Mutational analysis of a minibinder against a bacterial lipoyl-binding domain

An isoleucine set between two prolines marks the binding site on the target, a bacterial lipoyl-binding domain-containing protein. Two methionines and a leucine extend this nonpolar surface, and a lysine and an asparagine offer polar groups. The binder is a 72-residue design with three helices. All structures and effects on binding described here are computed by a structure prediction model, and none is measured.

Target sequence: MSGDGRVKAPIPGIVTQIFVQVGDAVTLGQPLLILEAMKMENQIRAPRDGTLASVNVSAGEGVTLGQLLVELA

Starting binder sequence: DDDDDDDFREILGQFFDTVRRNYRRLPRRERRRFLREVLRSLRRFLRDNDDDDFARYERRRFLRRFRRLLRR

Co-folded model of the target and the binder:
Amino acid sequence: MSGDGRVKAPIPGIVTQIFVQVGDAVTLGQPLLILEAMKMENQIRAPRDGTLASVNVSAGEGVTLGQLLVELA
Amino acid sequence: DDDDDDDFREILGQFFDTVRRNYRRLPRRERRRFLREVLRSLRRFLRDNDDDDFARYERRRFLRRFRRLLRR
């Protein structure tokens, strides 16, 4: 039970686009941001229905494997 | 269950799934470079964790699945 709504980077890369902001309602599977790894786009999607509690990264930011990206409430 | 062990397993599982998806979408000439970066990232991630039986097991499991992916 790691993280109730914590969404972590599944691959190192650069955040290129963020589609959501704190307070947004999201549904399971909804794209939240794009993480670019080795020129390949990876959509990071909501792991469940919820409300965005925090956005812990910015567009253009490099992230490491397992780094917290966003949290759902 | 240890919360650190669950996080470790979850991160590695998500890593493998993401690697698999990217590998299938990459042009052949980019695959070798991609795989080098995957292995570098795995080594870095494992260096930051204790070398205990759990971590050793999960590393071995990841590499086994990774090798199977490469065979096609």
């Amino acid at each position: 039970m790691s993280g109730d709504g914590r969404v972590k980077a599944p691959i190192p890369g650069i955040v290129t686009q963020i589609f959501v902001q704190v307070g947004d309602a999201v549904t399971l599977g909804q794209p939240l941001l794009i993480l670019e790894a080795m020129k390949m786009e990876n959509q990071i999607r909501a792991p469940r229905d919820g409300t965005l509690a925090s956005v812990n990264v910015s567009a253009g930011e490099g992230v490491t494997l397992g780094q917290l990206l966003v949290e759902l409430a | 269950d240890d919360d650190d062990d669950d996080d470790f397993r979850e991160i590695l599982g998500q890593f493998f799934d993401t690697v698999r998806r990217n590998y299938r979408r990459l042009p052949r000439r980019e695959r070798r470079r991609f795989l080098r970066e995957v292995l570098r990232s795995l080594r870095r991630f494992l260096r930051d964790n204790d070398d205990d039986d759990f971590a050793r097991y999960e590393r071995r499991r990841f590499l086994r699945r990774f090798r199977r992916l490469l065979r096609r």

In the starting model, the binder's first helix runs from target Lys8, which forms a salt bridge with binder Asp7, past target Pro10 and Ile11 to Met40 and Asn42. The second helix covers target Met38 and Pro12, and both helices touch target Ile11 and Leu65. Each mutant is made from the best design so far, the incumbent, and compared with it.

The first mutant carries Arg59→Lys in the third helix, where the arginine has no lasting contact with the target. Predicted binding is weaker, and the starting design stays. The lysine also finds no steady partner, while binder Gln14 loses its contact with target Pro10. Local contacts do not explain this distant effect.

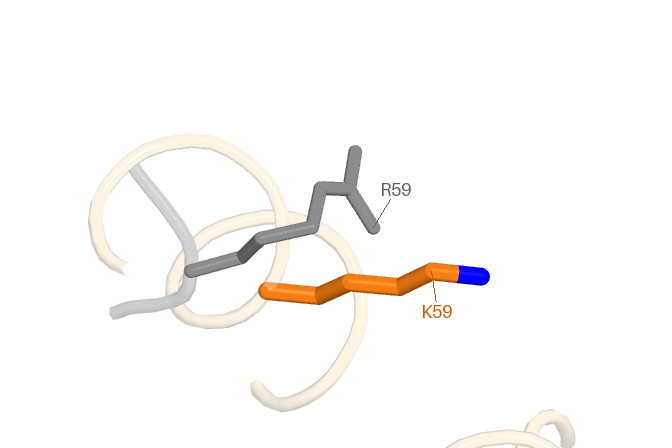
Binder Arg59→Lys, with the old side chain gray and the new one orange; target residues, blue in close-ups, are too distant to be drawn here. These views use one predicted model apiece and draw its polar contacts as dashes; the discussion ignores those that don't recur across predictions.

Glu10→Asp and Gln14→Ala shorten two side chains of the first helix, which respectively graze target Ser2 and rest against target Pro10. The modelled interface deteriorates, and the pair is dropped. Binder Asp10 only brushes target Met1 and Ser2, and Ala14 scarcely reaches the proline. Reduced cover of the proline ring is a plausible cause, although the two mutations are not separated.

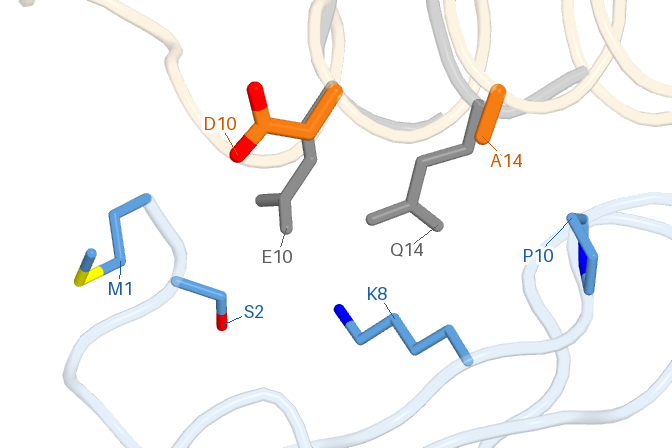
Glu10→Asp and Gln14→Ala with target Met1, Ser2, Lys8 and Pro10.

Gln14→Met changes the same neighbour of target Pro10, and is combined with Leu26→Met at a loop position lying against target Met40. Predicted affinity rises, and this mutant becomes the incumbent. Both methionines keep their predecessors' partners. A flexible nonpolar chain may suit the proline ring better than an amide does, but either mutation could account for the gain.

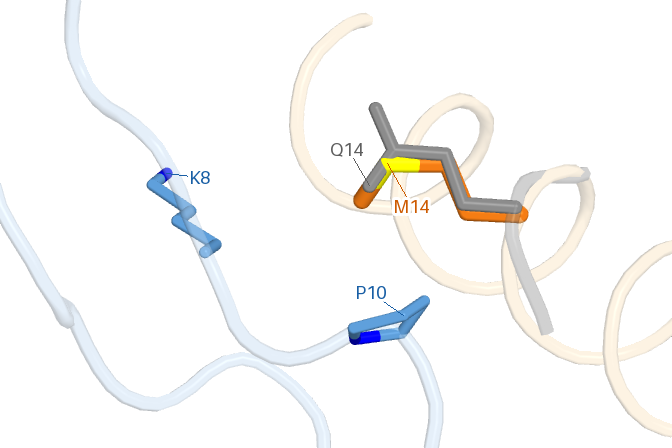
Gln14→Met with target Lys8 and Pro10.

Val19→Arg replaces a first-helix residue that has only marginal contact with target Ile11. The mutant is far inferior by the score and is discarded. The model cannot place the binder reliably, so the new contacts are unknown. A long, charged side chain is probably hard to accommodate beside the nonpolar interface.

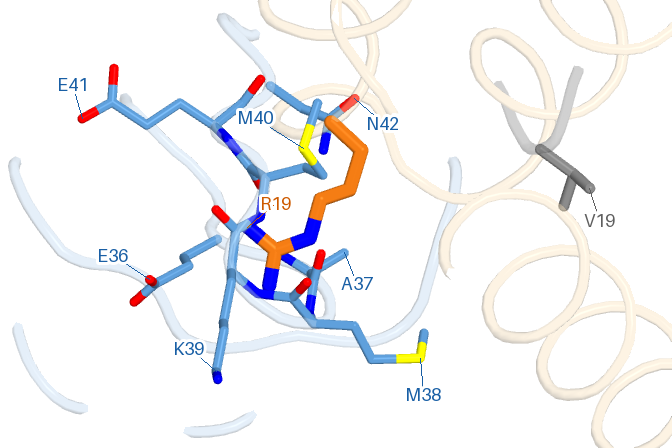
Val19→Arg, laid onto the incumbent's pose, with target residues Glu36 through Asn42.

Glu10→Asp is next paired with Ile11→Ala. In the incumbent, binder Glu10 contacts target Met1, and binder Ile11 sits against target Lys8, Leu65 and Gly66. Predicted affinity falls sharply, and neither mutation is kept. No dependable pose emerges. Removing most of the isoleucine likely empties a packing site, though a cost from the aspartate cannot be excluded.

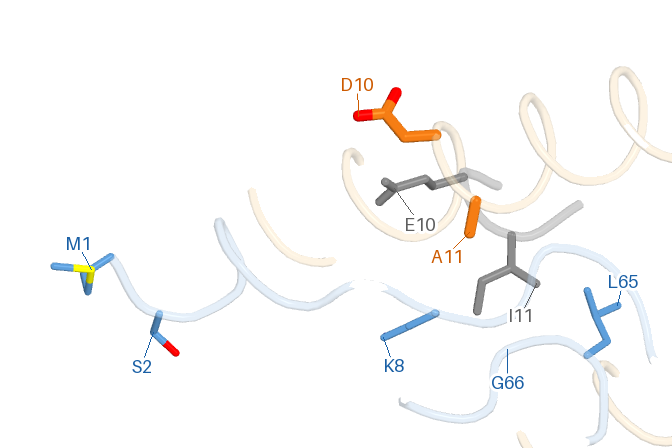
Ile11→Ala and Glu10→Asp with target Met1, Ser2, Lys8, Leu65 and Gly66.

Arg25→Lys alters the end of the first helix, where the arginine lies along target Met40. Predicted binding is essentially unchanged, and the incumbent retains arginine. Lysine makes the same contact, which suggests that the hydrocarbon stem of either residue can serve the methionine.

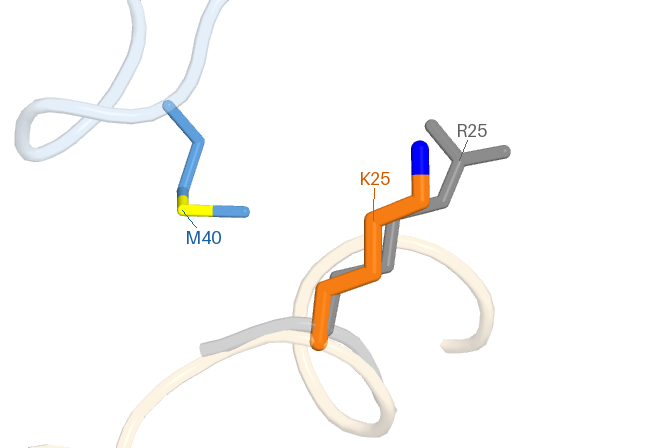
Arg25→Lys with target Met40.

Glu10→Lys reverses the charge next to target Met1, while Phe15→Leu removes an aromatic ring that spans target Ile11 and Leu65. The modelled interface deteriorates markedly, and the incumbent stands. Binder Lys10 only grazes target Asp4, but Leu15 keeps both partners of the ring. Leucine may fill that space less completely, although the charge reversal could also contribute.

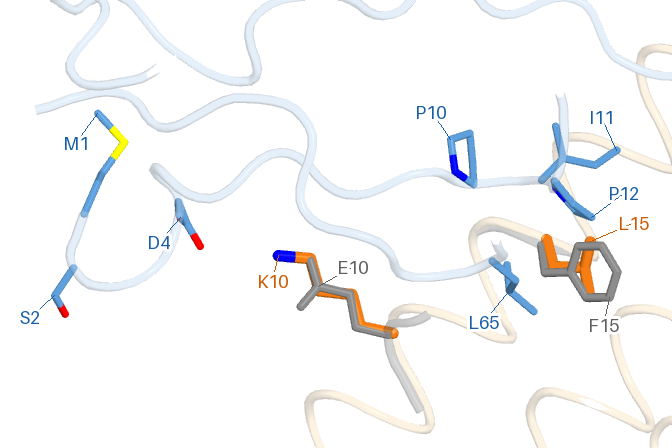
Phe15→Leu and Glu10→Lys with target Met1, Asp4, Ile11, Leu65 and their neighbours.

Met26→Asp changes the loop residue that contacts target Met40. This mutation is expected to reduce affinity greatly, so methionine stays. The binder's placement becomes uncertain. Both leucine and methionine pack here, whereas a short carboxylate would presumably reach less far and pay a penalty for shedding water beside a nonpolar partner.

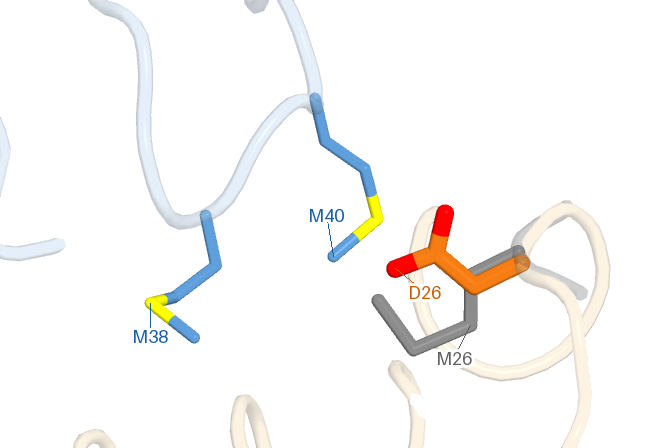
Met26→Asp with target Met38 and Met40.

Phe15→Ala and Thr18→Ile replace two first-helix residues that meet target Ile11, with the phenylalanine also touching target Leu65. Predicted binding is much weaker, and both are rejected. The model settles on no reliable arrangement. A cavity left by the ring is a likely cause, but the loss of the threonine hydroxyl is not tested alone.

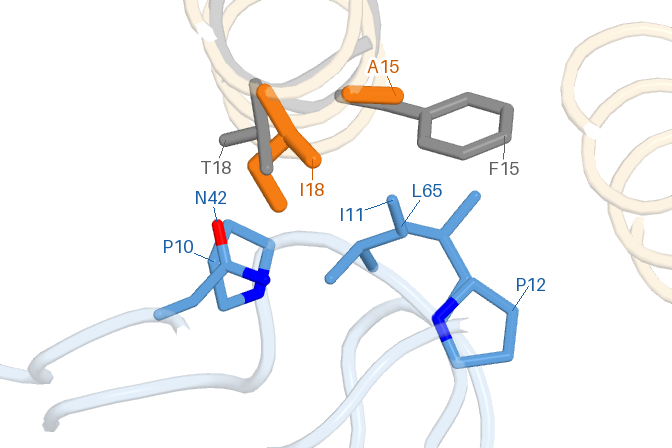
Thr18→Ile and Phe15→Ala, laid onto the incumbent's pose, with target Pro10, Ile11, Pro12, Asn42 and Leu65.

Met26→Arg in the loop and Glu37→Ala in the second helix alter partners of target Met40 and Met38, respectively. Predicted affinity falls steeply, leaving the incumbent in place. The pose is too uncertain to assign contacts. Together with the aspartate result, this suggests that binder position 26 tolerates charge of either sign poorly, though the alanine may also uncover target Met38.

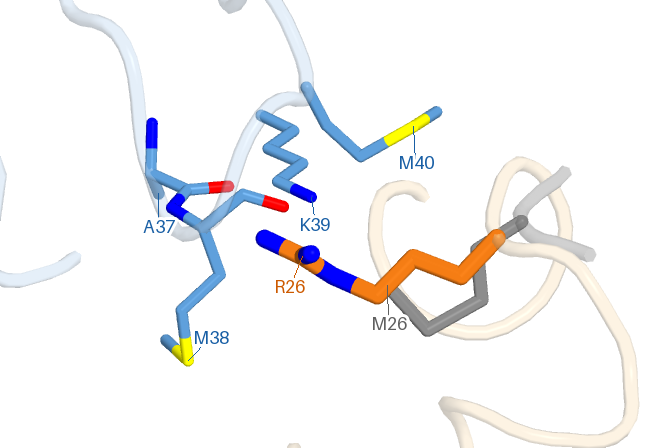
Met26→Arg, laid onto the incumbent's pose, with target Ala37, Met38, Lys39 and Met40.

Phe15→Ile and Phe34→Val exchange two rings for branched aliphatic chains. Both phenylalanines lie against target Ile11, the first also reaching target Leu65 and the second target Met38. By the score this mutant is greatly inferior, and it is set aside. No trustworthy complex is obtained. The smaller, beta-branched residues may leave gaps and destabilize their helices, and their separate effects are unknown.

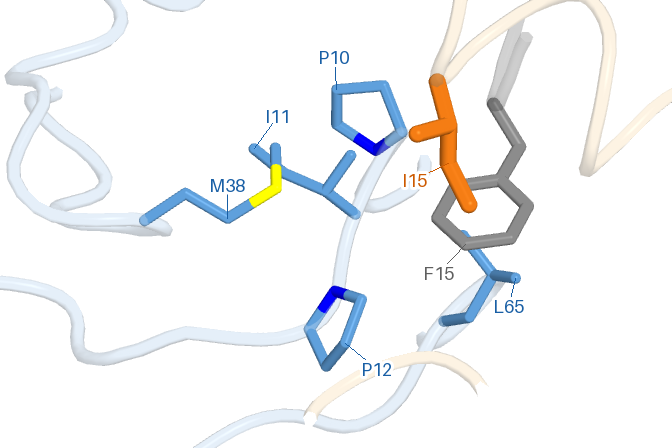
Phe15→Ile with target Pro10, Ile11, Pro12, Met38 and Leu65.

Met14→Leu substitutes the methionine that covers target Pro10. Predicted affinity holds about level, and methionine is retained. Leucine rests on the same proline, so a nonpolar chain of similar size appears sufficient without the sulfur.

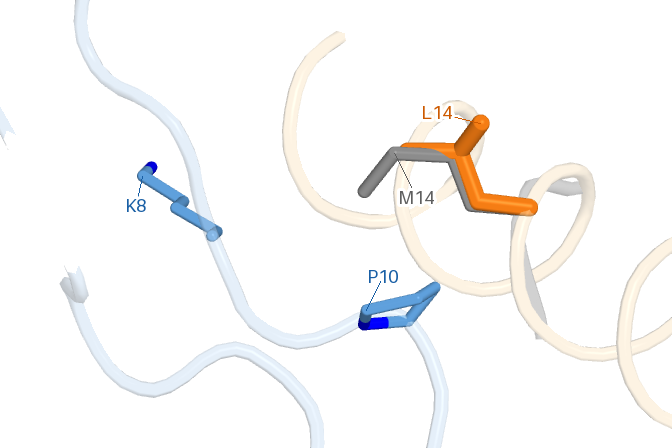
Met14→Leu with target Lys8 and Pro10.

Asn22→Gln lengthens a first-helix residue that touches target Met40 and hydrogen-bonds to target Asn42, and Ser41→Leu enlarges a second-helix residue facing target Pro12. The pair is expected to reduce affinity substantially and is not carried forward. Glutamine preserves both interactions, and leucine reaches target Met38 as well as Pro12. However, binder Arg25 parts from target Met40, and binder Glu37 from target Met38. Added bulk at either position may push these neighbouring contacts apart.

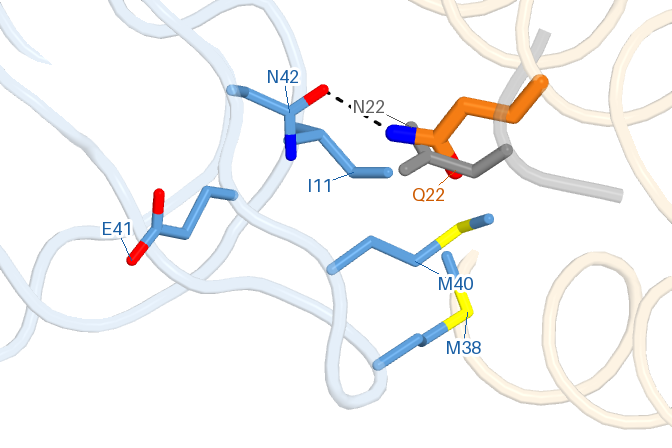
Asn22→Gln with target Ile11, Met38, Met40, Glu41 and Asn42.

Glu37→Phe replaces the second-helix glutamate that lies against target Met38. The modelled interface improves, making this mutant the incumbent. The ring keeps that contact and adds target Ile11, Pro12 and Ala37. This single mutation probably helps by covering a continuous nonpolar patch where a carboxylate has little to offer.

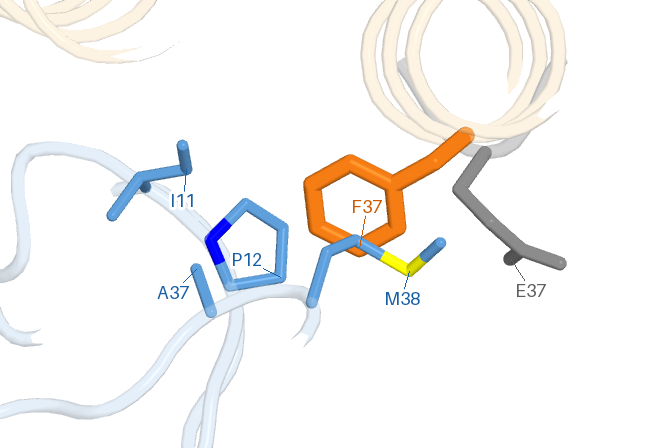
Glu37→Phe with target Ile11, Pro12, Ala37 and Met38.

Met14→Ile again varies the residue over target Pro10. Predicted binding is weaker, so methionine remains. Isoleucine still touches the proline, and the contacts alone do not explain the loss. Since leucine is tolerated in the preceding incumbent, branching close to the backbone may suit the helix or the local fit less well.

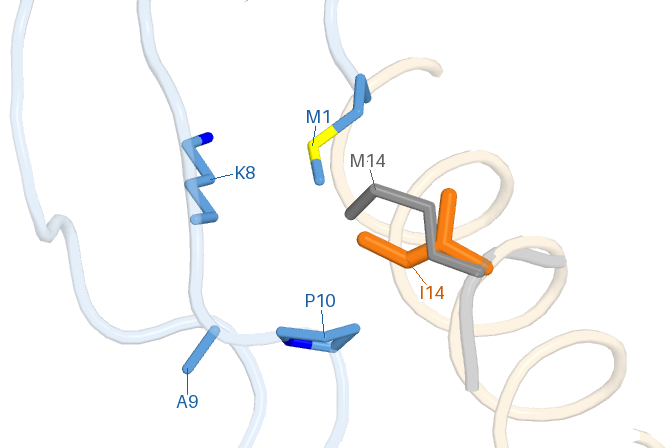
Met14→Ile with target Met1, Lys8, Ala9 and Pro10.

Ser41→Thr adds a methyl group to the residue facing target Pro12, and Asp52→Ala removes a third-helix charge with no persistent target contact. Predicted affinity rises, and both mutations are kept. Threonine retains the proline and gains target Leu65, while the alanine has no regular partner on the target. The methyl may fill a small gap without the crowding suspected for leucine, but alanine could also help by stabilizing its helix.

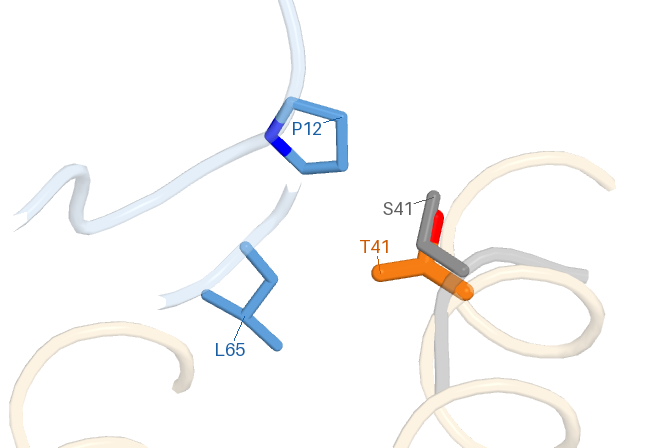
Ser41→Thr with target Pro12 and Leu65.

This last mutant is the best design overall, carrying Gln14→Met, Leu26→Met, Glu37→Phe, Ser41→Thr and Asp52→Ala. It is far superior to the starting design by the score, and its interface is predicted with confidence.

Final binder sequence: DDDDDDDFREILGMFFDTVRRNYRRMPRRERRRFLRFVLRTLRRFLRDNDDADFARYERRRFLRRFRRLLRR

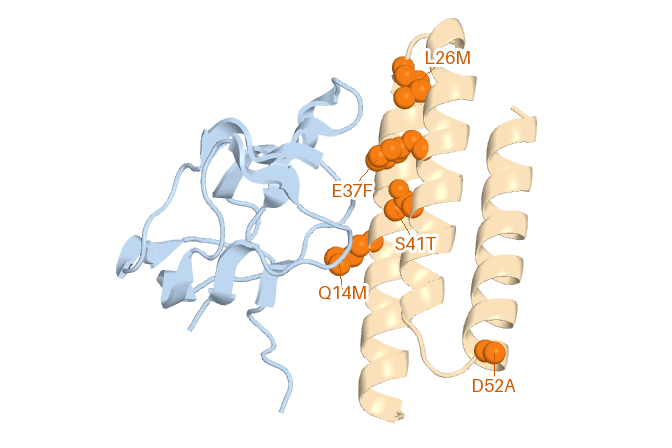
The final complex, with the target pale blue, the binder pale orange and the side chains that differ from the start as orange spheres.

The predictions favor broad nonpolar cover of target Ile11 and its surroundings. Binder Phe15, Phe34 and Phe37 supply aromatic rings there alongside Thr18, while binder Ile11 and Phe45 meet target Leu65. Of these, only the ring at position 37 is supported by a single mutation. Binder position 14 does best with methionine or leucine over target Pro10, and position 41 accommodates a small residue such as threonine between target Pro12 and Leu65. Beside target Met40, the favored designs have a nonpolar residue at position 26, arginine or lysine at 25, and an asparagine at 22 that hydrogen-bonds to target Asn42. The predictions disfavor arginine at binder position 19, charge at 26 and isoleucine at 14. With less certainty, because the mutations come in pairs, they also disfavor shrinking binder Ile11, Phe15 or Phe34, and combining glutamine at 22 with leucine at 41.